# Side-chain replacements in a minibinder against a bacterial L,D-TPase domain protein

The target is a bacterial L,D-TPase catalytic domain-containing protein.

Target sequence: MRWLLLVLSMSLAALAQASTTPTLGSKPIDKVMVVKSERKLLLMNRGDILKSYRISLGKQPVGPKLREGDMRTPEGFYWIDWRKTSDKFNLALHISYPNARDAAKAREKGVSAGGMIMIHGTPLDEEYPEWYFHSLDWTEGCIAMKNSDMQEIWSLVKDGTLIEIRP

Starting binder sequence: MTFEEMLKKVFRKAKDNPEDLQNEDVRFNLFELAYPEYLKETGREDERLDDDEIIELYEEHEDEIKEYVKELLAE

The predicted pose of the binder on its target:
């Protein structure tokens, strides 16, 4: 009898989640904007900022990513094109770096452009508290945020959303 | 479906941010997104272009893409 109630509640929760479209105050998110100099990620609708989050960048936070291993966070226009979960960071949204132009520029220099640039949370198996990570630019080029914020944008941002990354 | 139809579908993703559609980097990024999606939807993934070929194809059609952006923003 308790198992039947658990199955029923799971079905109702799954159905409710499948029927909802993520919005923030009845407005969908149509663009993500990252302002690297301000360490902010903005959720946008039609040019309006709906919400702002604190982020961390790559260890070399100034300038666009030009090659694998440069510790820089990309600049320019990309897509949030797919997503995954991971044991290390819990939730991650993929950014479509490198594009064909990034790859061609790197190839001209005889180097790899790199890849797998994500928006993700902070380490889940931590030797340090979460605030320590939020005070630093600690990634190899990804955009990191605290886990509660990552969970919120995961629910609000759809795959296929445009992302602009400004200096 | 045609590539033009796929391109229009993809470009509509930025329709609500019209100043972005005037940005050349945005138009290139949208074009690059549309081509592999077109191949996937039509079962022609063996016709994939490399990075240099995608760049060349975009440059050959850049004026047509600008005209489409004008049409899209006039809707």

Every structure and binding outcome here comes from computation rather than experiment.

## 1. E32->M

Binder E32, in helix 3, rests against target N99 and A100 and hydrogen-bonds to the A100 backbone. In silico, E32->M should lower affinity, so the starting design remains the baseline.

The pose shifts, with M32 touching only A100 and binder F28 picking up N99. Methionine is a poor hydrogen-bond acceptor, and the lost backbone bond is the likely cost.

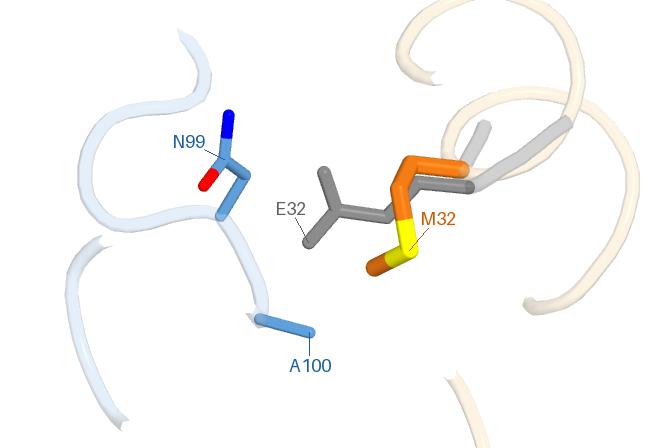
E32->M near target N99 and A100, with the old binder overlaid on the new pose, the old side chain gray, the new one orange and target residues blue. Here and below, any dashes link polar atoms that lie close in one sampled model; the discussion ignores those that don't recur across predictions.

## 2. N17->Y

Binder loop residue N17 hydrogen-bonds to target D30. The N17->Y variant's predicted affinity increases, and it becomes the baseline.

In a shifted pose, Y17 keeps that bond, lies against target D30, K31, R46 and G47, and hydrogen-bonds to the R46 and G47 backbone. A broad ring with a polar tip seems to suit this patch well enough to outweigh binder N23 leaving target F77.

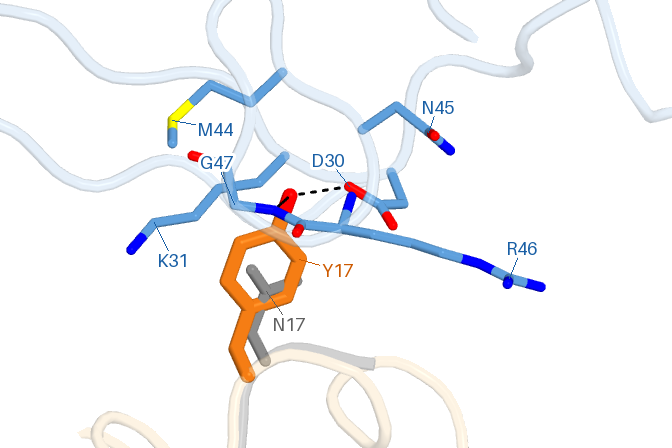
N17->Y beside target D30, K31, R46 and G47.

## 3. Y17->R/D51->Y

This variant replaces binder Y17, which spans the target's D30 to G47 patch, and helix 4 residue D51, which touches target A100 and salt-bridges to R107. Against the baseline, Y17->R/D51->Y is predicted to give a poorer binder, and both replacements are dropped.

R17 pairs with target D30 and touches K31 but loses R46 and G47. Y51 meets target A100 and A103 without the R107 bridge. Either loss could be responsible.

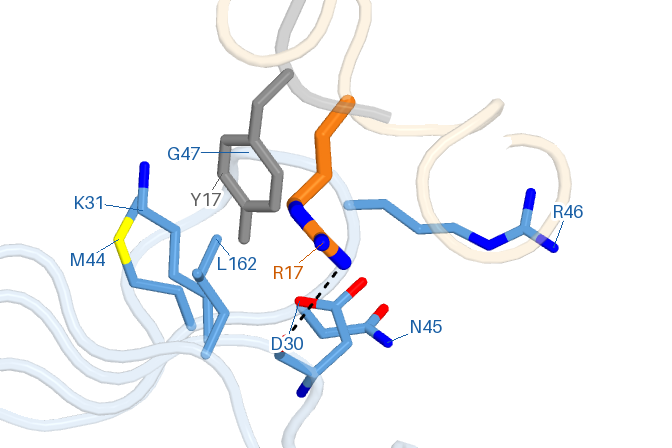
Y17->R beside target D30, K31, R46 and G47.

## 4. N29->T

Binder N29, in helix 3, hydrogen-bonds to the backbone of target F77. The N29->T form performs better than the baseline in the model and is carried forward.

T29 keeps the bond while nestling against target F77, Y78 and W79, and binder E32 now reaches W79 too. Threonine probably fits because it offers a hydroxyl to the backbone and a methyl group to this aromatic strand.

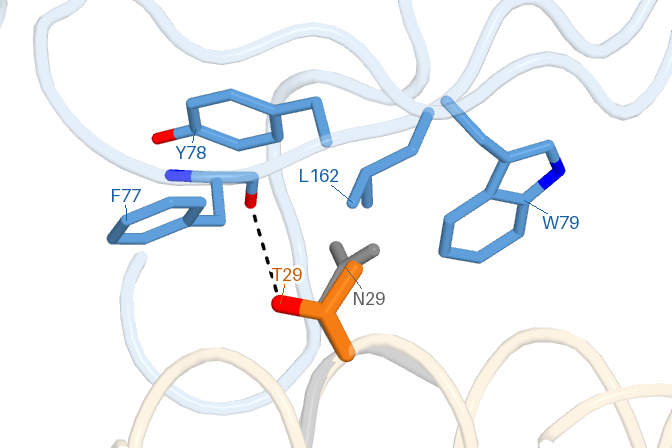
N29->T near target F77, Y78 and W79, with the old binder overlaid on the new pose.

## 5. E32->M

With Y17 and T29 in place, binder E32 touches target W79, N99 and A100 and still bonds to the A100 backbone. In silico, E32->M should leave affinity about where it is, and the baseline keeps E32.

M32 touches W79 and A100 without the hydrogen bond. The pose shifts, bringing binder F28 to target N99 and binder L33 to target G160. This packing may offset the lost bond, which would explain why the same replacement fares differently in a different background.

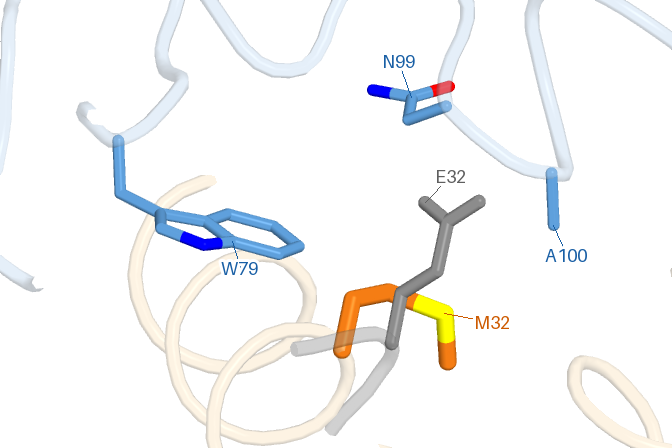
E32->M near target W79, N99 and A100.

## 6. E32->W

The same binder glutamate, with its A100 backbone bond, now gives way to tryptophan. The E32->W variant's predicted affinity decreases sharply, so E32 stays.

The pose moves, and W32 lies against target S96 and N99, away from W79 and A100. Binder L30 gains contact with W79. The indole is probably too bulky for glutamate's spot, and it cannot accept the backbone hydrogen bond.

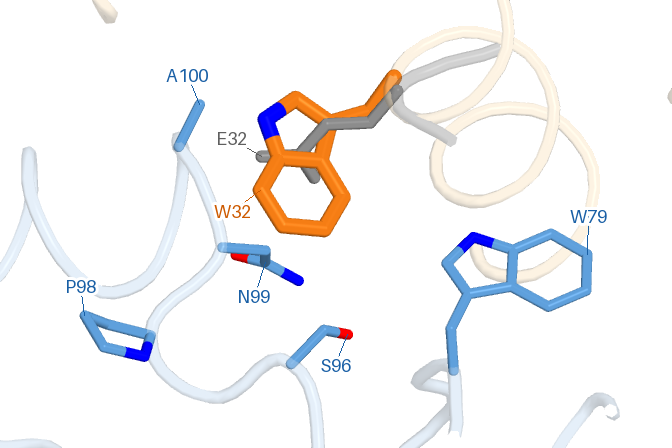
E32->W among target W79, S96, N99 and A100.

## 7. E60->Q

Binder E60, in helix 4, has no lasting contact with the target. E60->Q is predicted to leave binding essentially unchanged and is not kept.

Q60 makes no consistent contact either, so this charge seems to matter little.

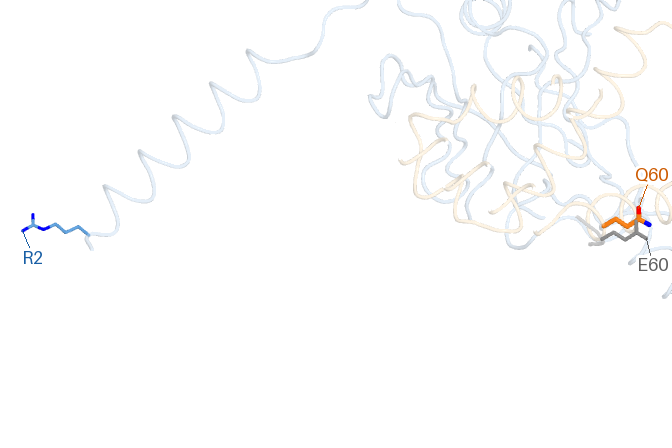
E60->Q with target R2.

## 8. Y17->N/T29->A

Binder Y17 covers target D30, K31, R46 and G47, while binder T29 sits along target F77 to W79. The Y17->N/T29->A form performs worse than the baseline in the model and is discarded.

In the shifted pose, N17 retains only the D30 bond. A29 bonds to W79 through its backbone but lacks threonine's packing, and binder L30 replaces E32 against W79. Both smaller side chains plausibly contribute, though their shares cannot be separated.

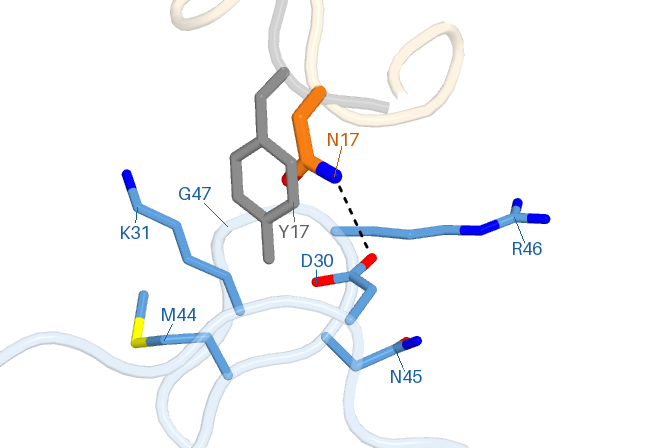
Y17->N beside target D30, K31, R46 and G47.

## 9. M1->R

M1, at the binder's N-terminus, does not settle against the target. In silico, M1->R should not appreciably alter affinity, and the baseline stands.

R1 finds no stable partner, which probably explains why the added charge has so little effect.

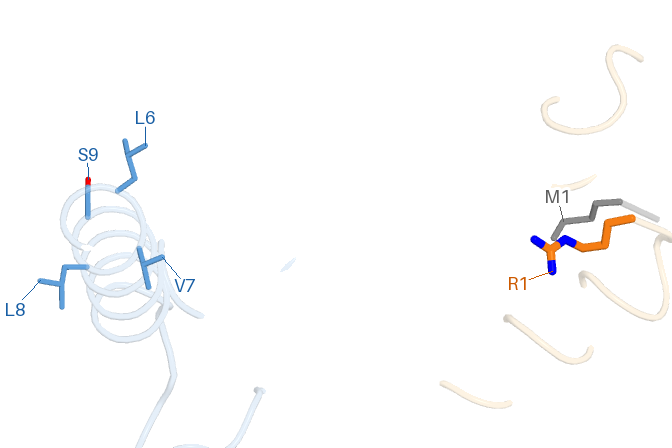
M1->R with target L6, V7, L8 and S9.

## 10. F3->V/Y17->D

Binder F3, in helix 1, has no persistent target contact, whereas Y17 bonds to target D30 and the R46 and G47 backbone. The F3->V/Y17->D variant's computed affinity falls steeply, and neither replacement is kept.

V3 remains off the interface, and D17 only grazes R46 and G47. As the pose shifts, binder D16 loses its packing against R46 and binder N23 regains target F77. Trading the ring for a negative charge near D30 is a likely cause, although V3 may contribute.

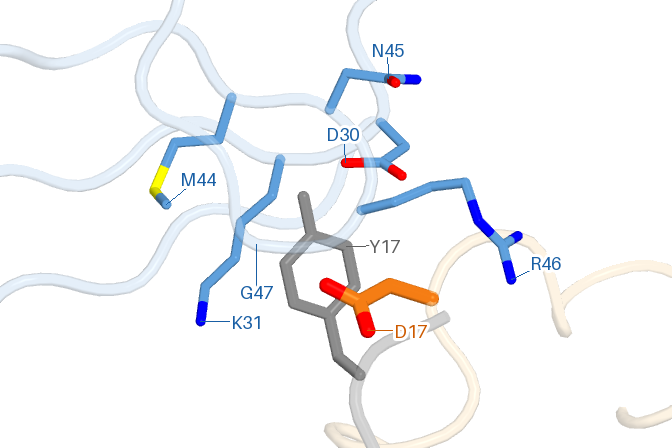
Y17->D beside target D30, K31, R46 and G47.

## 11. F3->L

Here binder F3, which lacks a regular target partner, is replaced alone. F3->L is predicted to give about as good a binder as the baseline, so F3 stays.

L3 also makes no lasting contact. Leucine appears to be an adequate hydrophobic stand-in.

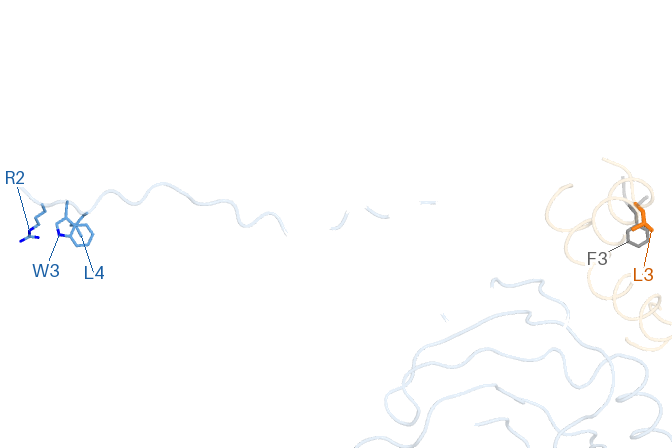
F3->L with target R2, W3 and L4.

## 12. F3->Y

This replacement adds a hydroxyl to binder F3, still outside the interface. The F3->Y form is predicted to perform worse than the baseline and is dropped.

Y3 gains no stable target contact, so the contacts do not explain the result.

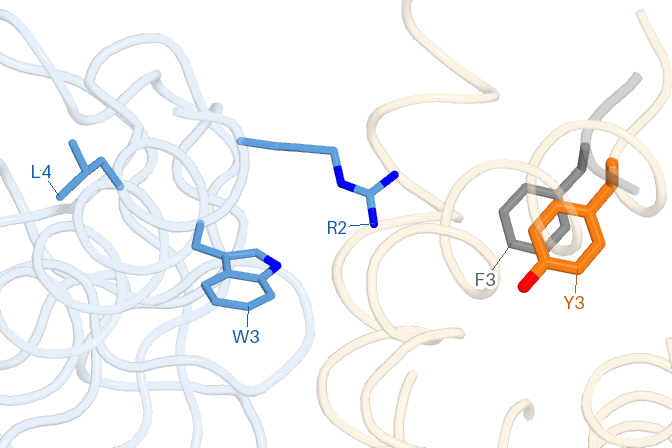
F3->Y with target R2, W3 and L4.

## 13. D20->N

Binder D20, in helix 2, salt-bridges to target K31 while sitting near the like-charged target E164. In silico, D20->N should lower affinity substantially, and D20 is retained.

N20 still hydrogen-bonds to K31, but the pose shifts and binder E32 leaves target W79. Asparagine is nearly the same shape as aspartate, so charge is the likely issue: attraction to K31 seems to outweigh any repulsion from E164.

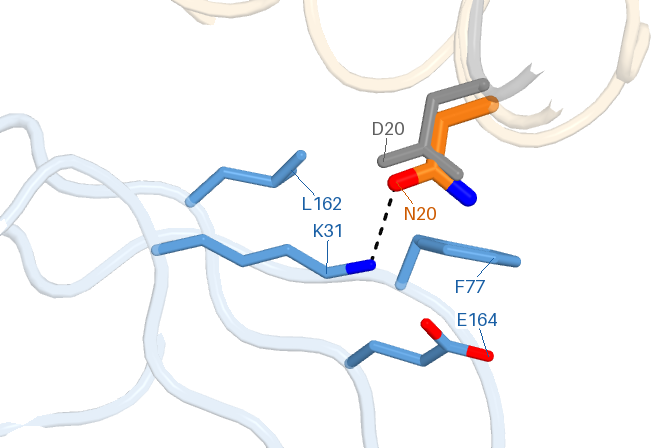
D20->N near target K31, F77, L162 and E164.

## 14. M1->L/D16->S

Binder M1 has no regular partner, while loop residue D16 leans on and salt-bridges to target R46, close to the acidic target D30. The M1->L/D16->S variant's expected affinity decreases, leaving the baseline as it is.

The pose shifts, L1 stays unengaged, and S16 touches R46 without the charge pairing. Since position 1 tolerates arginine, the missing bridge is the likelier cause, though it is not isolated.

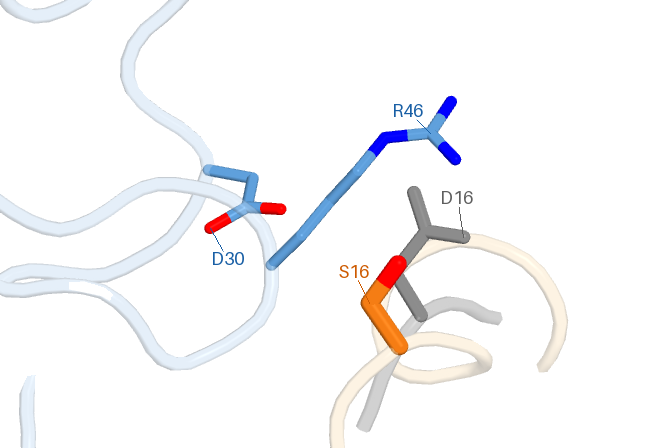
D16->S near target D30 and R46.

## 15. A14->Q/L33->Q

Binder A14, in helix 1, has no sustained target contact, and L33, in helix 3, rests on target W79. A14->Q/L33->Q is predicted to give a better binder and becomes the baseline.

Q14 hydrogen-bonds to the backbone of target D30 and touches L162. Q33 keeps W79 and adds a bond to the backbone of target G160. Glutamine's length and amide tip probably let it pack while reaching exposed backbone, but neither replacement can be credited alone.

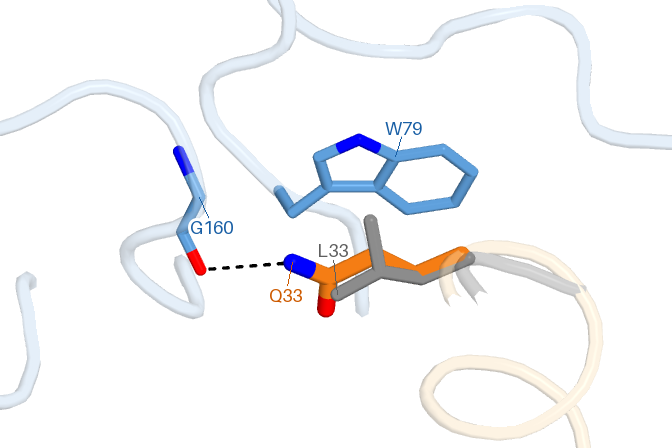
L33->Q near target W79 and G160.

## 16. E24->Q/E32->F

In binder helix 3, E24 salt-bridges to target R101, and E32 bonds to the target A100 backbone while touching W79, N99 and A100. The E24->Q/E32->F form performs far worse than the baseline in the model and is discarded.

Q24 hardly reaches R101. F32 keeps the packing partners but not the hydrogen bond, and binder D51 loses its bridge to target R107. These polar losses probably explain the drop, in unknown proportions.

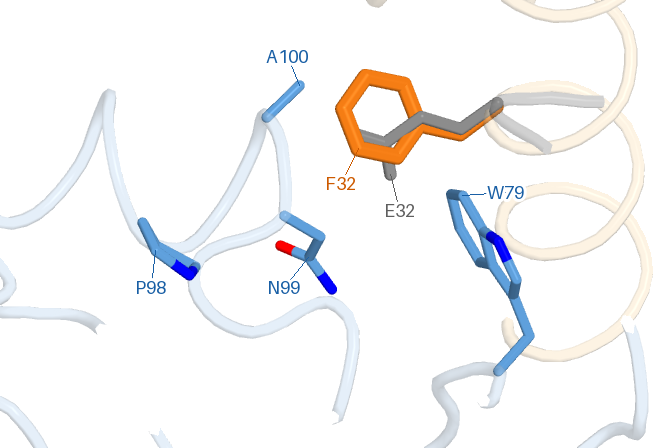
E32->F near target W79, P98, N99 and A100.

## What the predictions favor

The best design is N17->Y/N29->T/A14->Q/L33->Q. It is predicted to bind far better than the start, with a confidently modelled interface.

Final binder sequence: MTFEEMLKKVFRKQKDYPEDLQNEDVRFTLFEQAYPEYLKETGREDERLDDDEIIELYEEHEDEIKEYVKELLAE

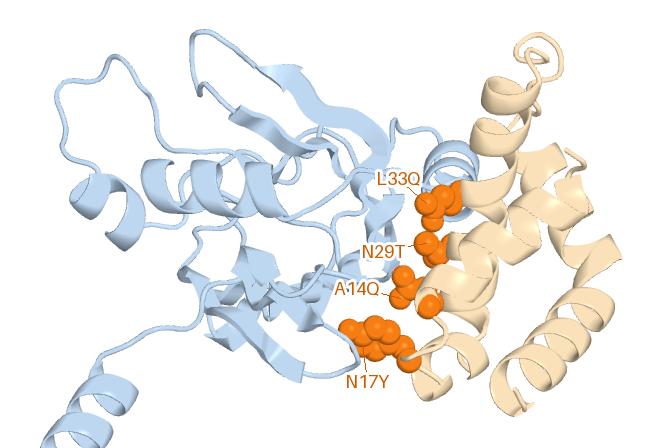
The final complex, with the target pale blue, the binder pale orange and side chains that differ from the start as orange spheres.

The predictions favor side chains that pack against the target while hydrogen-bonding to its backbone. On the binder, that means tyrosine at 17 for target D30, R46 and G47, and threonine at 29 for the F77 to W79 strand. It also means glutamate at 32 for target A100, and glutamines at 14 and 33, tested only together, for D30 and G160.

They also favor acidic binder residues facing the target's basic ones. The clearest case is binder D20 with target K31. Binder D16, E24 and D51, facing target R46, R101 and R107 respectively, have support only from paired replacements.

The models argue against neutralizing those acids, giving up the ring at 17, or putting a large aromatic at 32, where even methionine at best breaks even. Replacements at binder positions 1, 3 and 60, outside the interface, bring no predicted gain, and tyrosine at 3 shows that they can still carry a cost.